The target is a bacterial toxin, or possibly one domain of it. The site considered here is mostly helical, with a short stretch of strand, and mixes hydrophobic and acidic side chains.

Target sequence: MPIIRTRPLAFDDLAEIWSYIAEDSLNRADTFIDSIDRKFHELARSPHIGRSRNELLQGLCSFPVGRYIIFYLIIPGGIEVVRVLHASRDIDEQLNPQE

Starting nanobody: EVKLVESGGGLVQPGGSLRLSCAASGFTIRGYVLAWYRQTPGKQRDLVADINVDGSTNYGDSVKGRFTISRDNTKNTVYLQMNSLKPEDTAVYYCTATAAFYIGGTRRPESWGQGTQVTVSS

This is the structural model for those sequences.
């Protein structure tokens, strides 16, 4: 039973994405959440399949899903999801706010 | 940071009206079930009204027909229109946000504002 911990900011990221898609279709928004949930479970079972992103944050891994990137840490028994961000955003600023 | 800030409370005579607002920052309310609770000192909080992501509403029996909850997703704000106020409506009113979806075996803990005082007295 792999462990999945979702940080509050990552959950807020998903709620924002859900809301954006839901402006067009509630069904598409829910389908997106389901797809991300399936990927969270896949990553928790096989955390090493992500890309190492130590340049952004020590120990951080990333994995793309469509236009979004899941950022997570490997923890005993699974993963901790740090953020879910659109690929076009300034990832460094979103993960490491200056000042 | 997720933050909810209530406003619009005050002193009003019986039969009067108030409109409470709860402004959210740090998240978008569209993906959340929003609710108003009220609490008198030393008592547990009571549900006043809630509004789901699809706009459907639920009301406590004592306020049904007098209070209206609404949401404006574009202003990231939830409202409580309170009409025909009674002394028993006197309380601190809190807004809350609860995520409408569950992910990774978890959901975001319920968020609460600091409250706004409503006093109904002749």
């Amino acid at each position: 039973m792999p462990i999945i911990r979702t940080r509050p900011l990552a959950f807020d990221d998903l709620a924002e994405i859900w809301s954006y898609i839901a402006e067009d279709s509630l069904n598409r928004a829910d389908t997106f959440i389901d797809s991300i949930d399936r990927k969270f479970h896949e990553l928790a079972r096989s955390p090493h399949i992500g890309r190492s992103r130590n340049e952004l944050l020590q120990g951080l891994c990333s994995f793309p899903v469509g236009r979004y990137i899941i950022f997570y840490l490997i923890i005993p028994g699974g993963i901790e999801v740090v953020r879910v961000l659109h690929a076009s955003r300034d990832i460094d600023e979103q993960l490491n706010p200056q000042e | 940071e997720v933050k909810l800030v209530e406003s619009g409370g005050g002193l009003v005579q019986p039969g009067g009206s108030l409109r409470l607002s709860c402004a959210a920052s740090g998240f978008t309310i569209r993906g959340y079930v929003l609710a108003w609770y009220r609490q008198t000192p030393g008592k547990q909080r009571d549900l006043v009204a809630d509004i789901n992501v699809d706009g459907s509403t639920n009301y406590g029996d004592s306020v049904k027909g007098r209070f209206t909850i609404s949401r404006d997703n574009t202003k990231n704000t939830v409202y409580l229109q309170m009409n025909s106020l009674k002394p028993e409506d006197t309380a601190v009113y809190y807004c809350t946000a609860t995520a409408a979806f569950y992910i990774g075996g978890t959901r975001r803990p319920e968020s609460w504002g600091q409250g706004t005082q409503v006093t109904v007295s002749s």

All structures are computed, and every effect on binding comes from a calculated interface score rather than an experiment. Numbering runs sequentially along each chain, without an antibody scheme. Residues belong to the nanobody unless marked as the target's. Each mutant is made from, and compared with, the best design so far.

## Mutant 1

What follows from Y to K at position 32 in CDR1, with Y to L at 102 and I to Y at 103 in CDR3?

Prediction: The mutant is inferior by the score, so the starting design stays. Neither has a reliably modelled pose, and contacts cannot explain the difference.

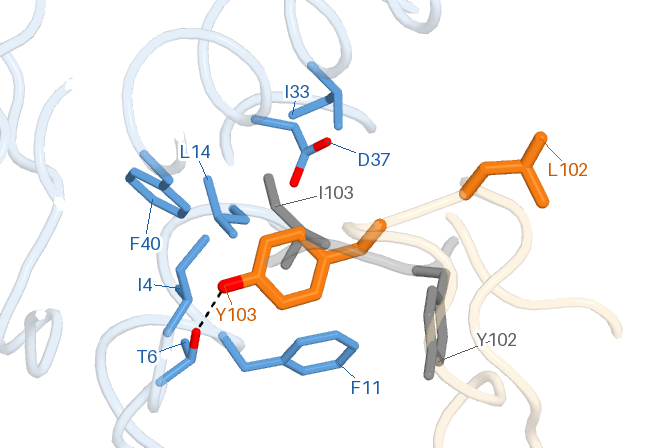
I to Y at 103 and Y to L at 102 near target F11, L14 and F40, with old side chains gray, new ones orange and target residues blue. In every panel, a dashed line is a polar contact in that particular model; the text counts only contacts that most of the models share.

## Mutant 2

How does the design fare with Y to L at position 32, I to F at 103 and R to T at 107?

Prediction: It is a poorer predicted binder and is set aside. CDR3 gains a ring and loses a charge, but its placement on the target remains uncertain.

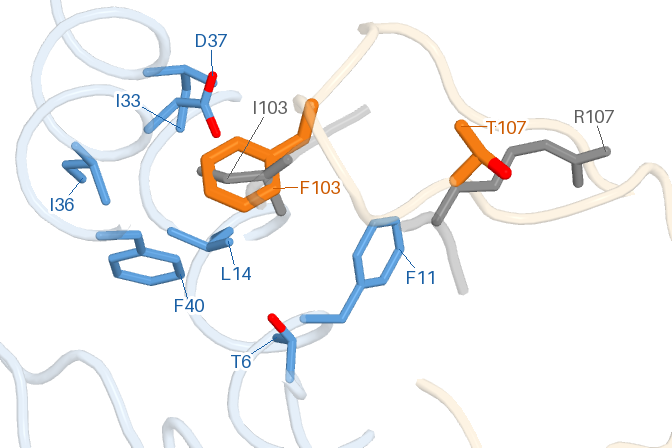
I to F at 103 and R to T at 107, with target F11, I33 and F40.

## Mutant 3

What comes of G to A at position 31 in CDR1, with G to L at 104 and P to V at 109 in CDR3?

Prediction: The modelled interaction gets far stronger, and this becomes the best design so far. A well-defined pose appears. A31 rests against target A15 and W18, while L104 meets target I4 and F40 and makes a backbone hydrogen bond to target D37. V109 has no lasting contact. Replacing glycines adds nonpolar surface and restricts the loops, either of which may help, but no single edit can be credited.

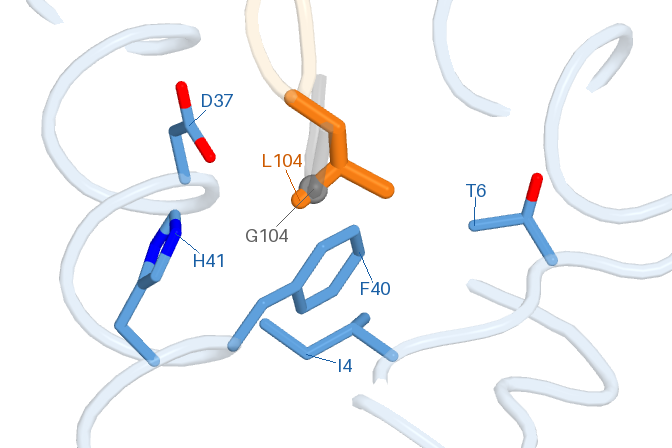
G to L at 104, with target I4, D37 and F40.

## Mutant 4

What is the effect of T to S at position 28, T to I at 98 and R to Q at 108?

Prediction: The score is about level, and the edits are not kept. Positions 28 and 98 make no stable target contact before or after. Q108 lies against target F11 as arginine does, suggesting that this contact needs no positive charge.

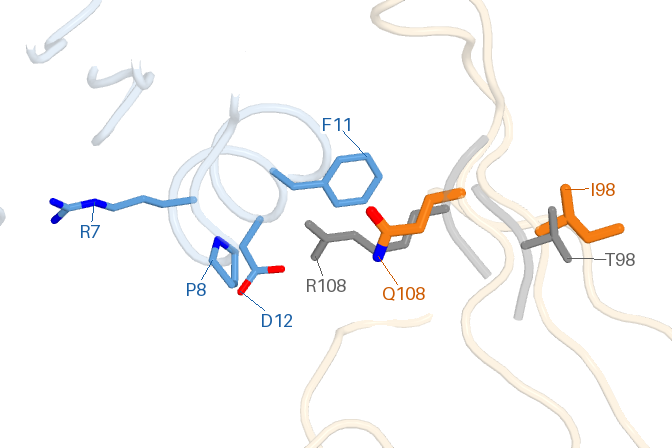
R to Q at 108 and T to I at 98, with target F11 and D12.

## Mutant 5

How does CDR3 respond to F to V at position 101 and I to V at 103?

Prediction: The mutant is a far poorer predicted binder. In the best design so far, F101 sits among target F11, L14, A15, W18 and I33, and I103 touches target F11, L14, D37 and F40. With two valines, the pose becomes uncertain. The shorter side chains probably leave this largely hydrophobic surface underfilled.

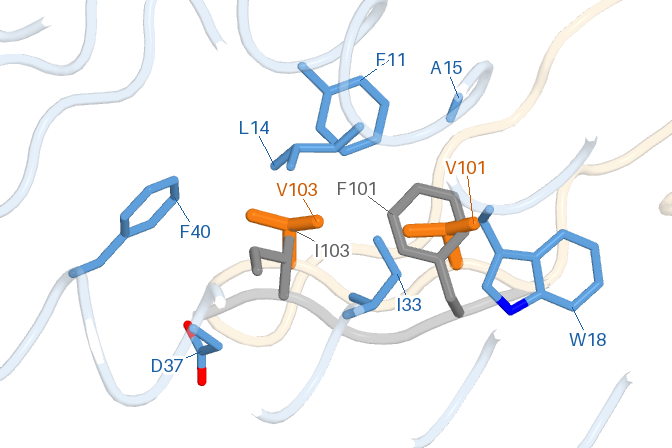
F to V at 101 and I to V at 103, with target F11, W18 and F40.

## Mutant 6

What happens with L to G at position 104 and R to E at 108?

Prediction: The modelled interaction gets much weaker. G104 keeps the backbone hydrogen bond to target D37 but has no side chain to reach target I4 and F40. E108 still touches target F11. The pose shifts, and R30 loses its salt bridge to target E23. Lost leucine packing is a plausible cause, though the charge reversal may contribute.

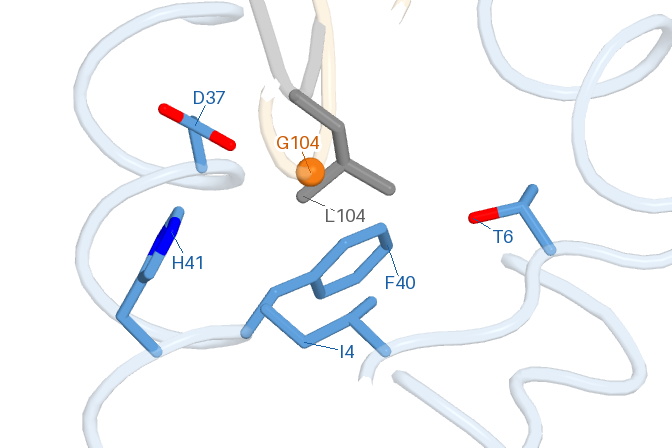
L to G at 104, with target I4, D37 and F40.

## Mutant 7

Where do T to L at position 28 and I to S at 103 leave the design?

Prediction: It is far inferior by the score, with no dependable pose. T28 has no lasting contact to lose, so suspicion falls on position 103, where a small polar serine would poorly replace isoleucine against target F11, L14 and F40.

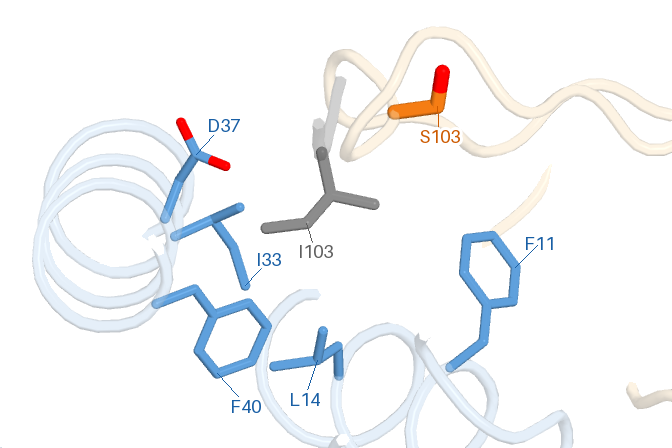
I to S at 103, with target F11, L14 and F40.

## Mutant 8

What results from Y to W at position 32 and F to V at 101?

Prediction: Predicted binding is much poorer, and the nanobody can no longer be placed reliably. Y32 only grazes target F11 beforehand, whereas F101 is central to the interface. A larger ring in CDR1 apparently cannot make up for the one removed from CDR3.

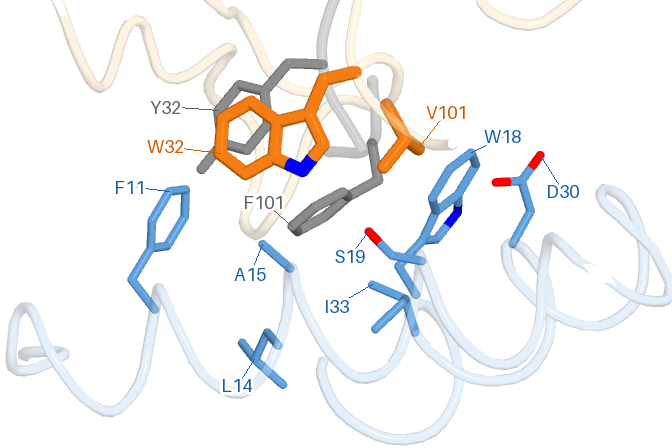
F to V at 101 and Y to W at 32, with target F11, A15 and W18.

## Mutant 9

What if Y to W at position 32 comes with T to E at 28?

Prediction: The score hardly moves, and neither edit is carried forward. W32 makes fuller contact with target F11, E28 finds no steady partner, and the salt bridge from R30 to target E23 disappears. Gain and loss may cancel. Since tryptophan is tolerated here, valine at 101 is the likelier problem in mutant 8.

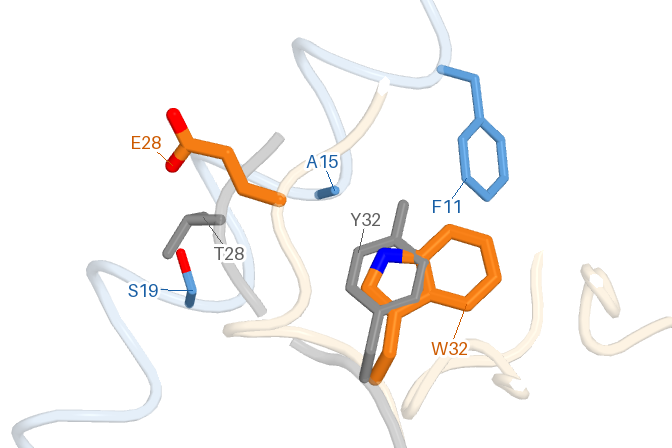
Y to W at 32 and T to E at 28, with target F11, A15 and S19.

## Mutant 10

How do G to T at position 26, F to W at 101 and L to P at 104 affect the design?

Prediction: The modelled interaction weakens sharply, leaving no clear pose. G26 only brushes target D12 beforehand, but the other edits alter the core. Tryptophan may be too bulky at 101, and proline at 104 constrains the backbone and removes its NH, which could disrupt the hydrogen bond to target D37.

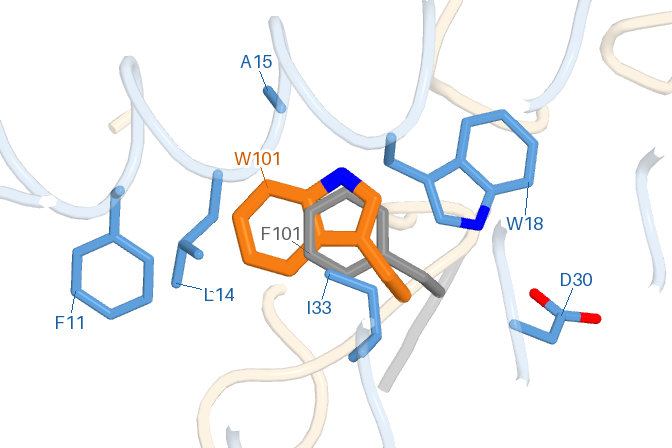
F to W at 101, with target L14, W18 and I33.

## Mutant 11

What do A to L at position 31 and F to Y at 101 produce?

Prediction: They give a far poorer predicted binder with an uncertain pose. A31 and F101 both lie against target A15 and W18 beforehand. Leucine may crowd that space, or tyrosine may push a hydroxyl into nonpolar surroundings; the two effects cannot be separated.

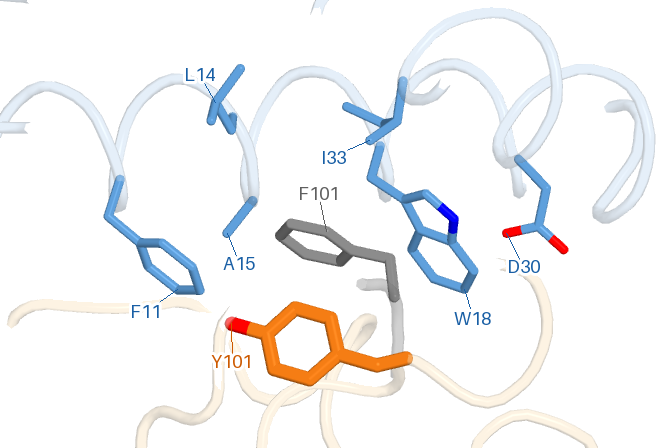
F to Y at 101, laid onto the earlier design's pose, with target A15, W18 and I33.

## Mutant 12

What follows from V to I at position 33, T to R at 106 and R to E at 108?

Prediction: Predicted binding is essentially unchanged, and the best design so far stands. Positions 33 and 106 still lack steady contacts, while E108 keeps the contact with target F11. Tolerance of glutamate here points to the missing leucine as the main fault in mutant 6.

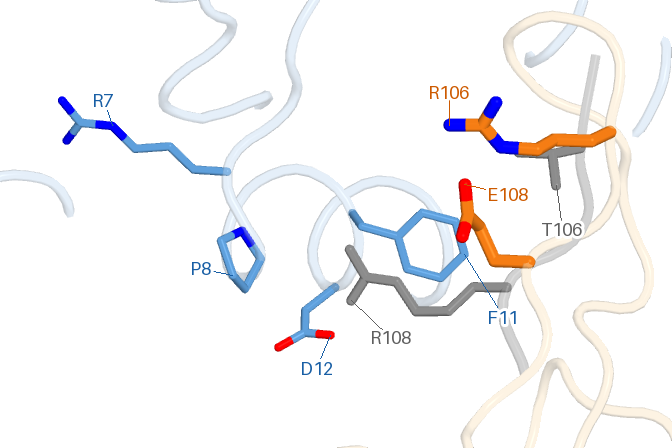
R to E at 108 and T to R at 106, with target R7, F11 and D12.

## Mutant 13

How does the design fare with A to I at position 31 and I to V at 103?

Prediction: By the score it is far inferior, and its placement becomes unreliable. Both edits stay hydrophobic, so shape probably matters. Branched isoleucine may not fit beside target A15 and W18, while valine offers less surface to target L14 and F40.

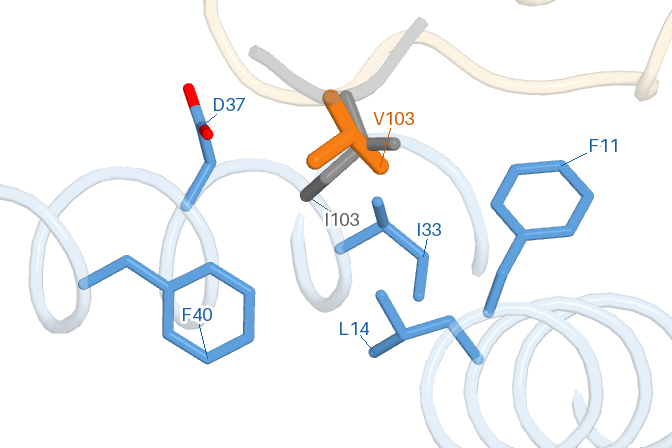
I to V at 103, with target F11, L14 and F40.

## Mutant 14

What is the effect of F to I at position 101 and R to T at 108?

Prediction: The modelled interaction gets far weaker, with no trustworthy pose. Both original residues touch target F11. Position 108 accepts other replacements, so the likelier cause is that isoleucine cannot reproduce the flat ring's fit among target F11, L14 and W18.

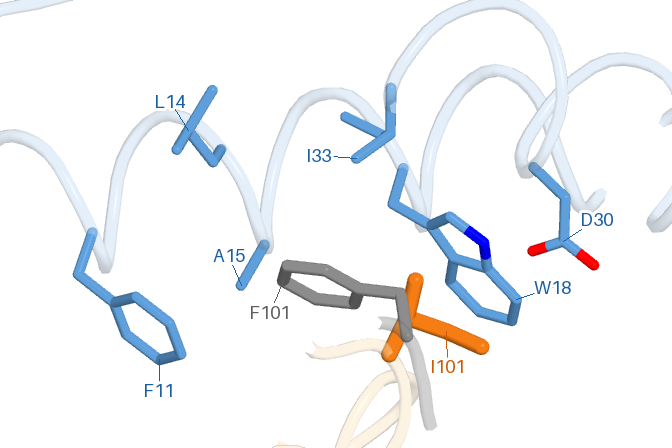
F to I at 101, with target F11, L14 and W18.

## Mutant 15

What comes of F to R at position 101, I to Y at 103 and L to F at 104?

Prediction: This is a much poorer predicted binder. The pose shifts: R101 forms a salt bridge with target D30, and Y103 lies along target I33, D34 and D37, hydrogen bonding to target D34. F104 moves to target L14, A15 and W18, and R108 leaves target F11. The new polar bonds seem not to repay the loss of the original hydrophobic fit.

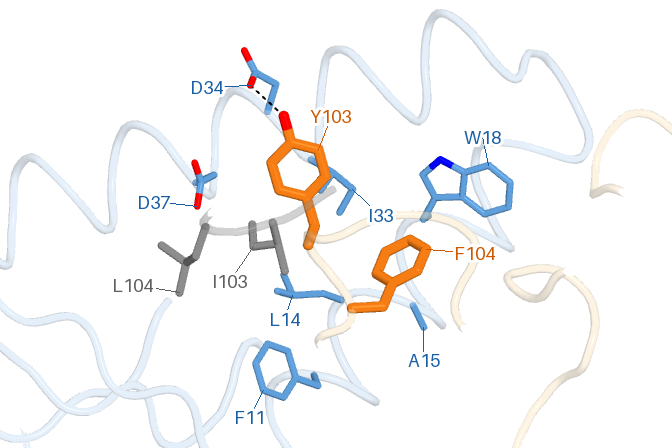
I to Y at 103 and L to F at 104, with target W18, I33 and D34.

## Mutant 16

What happens with R to Q at position 108 and E to K at 110, both in CDR3?

Prediction: The mutant is superior by the score and becomes the best design so far. E110 has no steady partner, whereas K110 forms a salt bridge with target D12. Q108 stays against target F11, and Y32 now settles against that ring too. Glutamine at 108 is also in the neutral mutant 4, so the lysine's complementary charge is the more likely source of the gain.

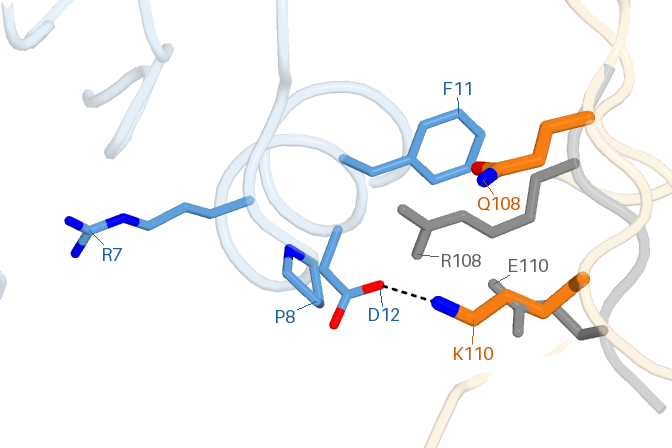
R to Q at 108 and E to K at 110, with target F11 and D12.

## Mutant 17

Where do Y to A at position 32, A to L at 99 and L to F at 104 leave the design?

Prediction: The modelled interaction becomes much weaker. F104 reaches target I4, F11, F40 and H41, where leucine's side chain now meets only target I4, and the backbone bond to target D37 survives. However, positions 32 and 99 lose their target contacts, F101 and I103 both leave target F11, and I103 also leaves target L14. The wider losses appear to outweigh the local gain.

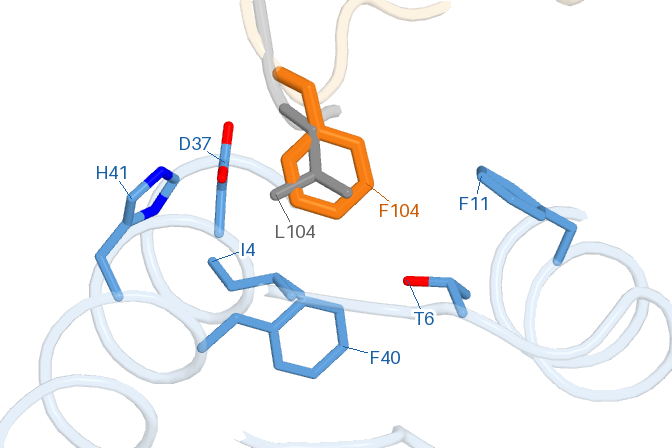
L to F at 104, with target I4, F11, F40 and H41.

## Mutant 18

What results from F to L at position 101 and Q to Y at 108?

Prediction: The result is far inferior by the score and has no settled pose. Leucine may cover the surface between target F11 and W18 less well than phenylalanine, though a bulky tyrosine beside target F11 could also interfere.

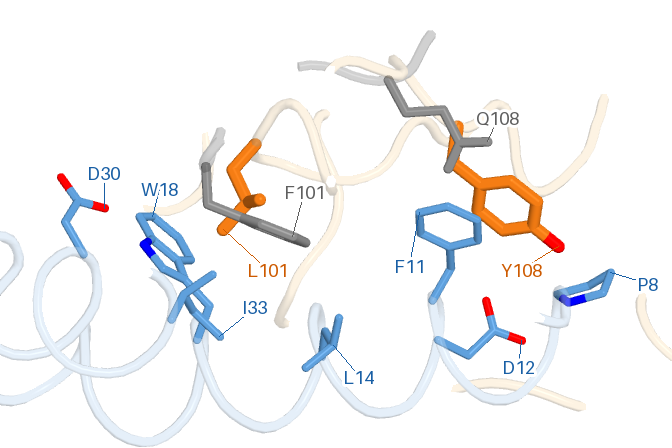
F to L at 101 and Q to Y at 108, with target F11, L14 and W18.

## Mutant 19

How do Y to L at position 32, F to M at 101 and I to V at 103 affect the design?

Prediction: It becomes a far poorer predicted binder, with uncertain placement. All three original side chains touch target F11. Removing two rings and shortening the isoleucine probably loosens that cluster, although each edit's share is unknown.

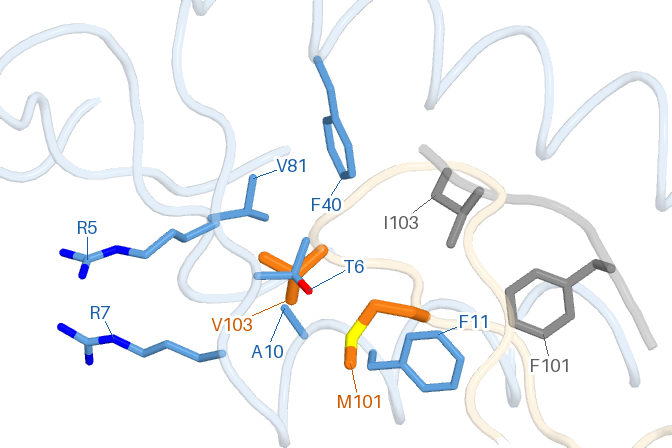
F to M at 101 and I to V at 103, laid onto the earlier design's pose, with target F11 and F40.

## What the predictions favor

The best design overall is mutant 16, a far better predicted binder than the start, with a confidently modelled interface. It carries G to A at position 31, G to L at 104, R to Q at 108, P to V at 109 and E to K at 110.

Final sequence: EVKLVESGGGLVQPGGSLRLSCAASGFTIRAYVLAWYRQTPGKQRDLVADINVDGSTNYGDSVKGRFTISRDNTKNTVYLQMNSLKPEDTAVYYCTATAAFYILGTRQVKSWGQGTQVTVSS

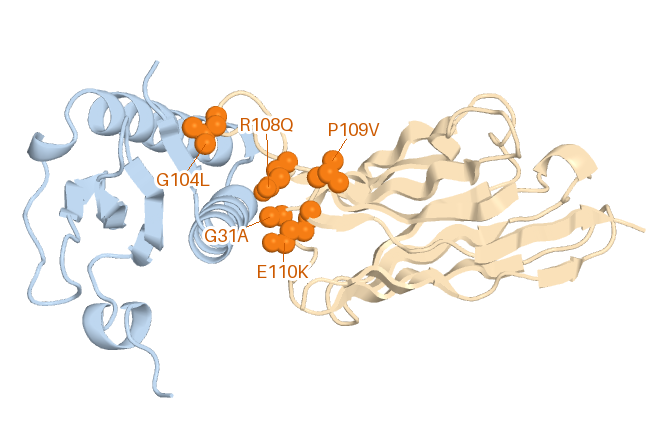
The final complex, with the target pale blue, the nanobody pale orange and side chains that differ from the start as orange spheres.

The predictions favor a closely fitted hydrophobic CDR3. That means phenylalanine at 101 against target F11, L14, A15, W18 and I33, isoleucine at 103 between target F11 and F40, and leucine at 104 against target I4, its backbone bonded to target D37.

Around this core, they favor a small alanine at 31 beside target A15 and W18, an aromatic residue at 32 beside target F11, and a positive charge at 110 opposite target D12. V53 and A100 add contact with target W18, and A99 with target F11. Position 108 accepts arginine, glutamine or glutamate, while the edits tolerated at 28, 33, 98 and 106 bring no evident gain.

The predictions argue against replacing F101 or I103, even with similar residues, enlarging A31, or removing the side chain at 104. These warnings rest on combined edits, but they point the same way: avoid disturbing the packing around target F11 and W18, even in exchange for new contacts elsewhere.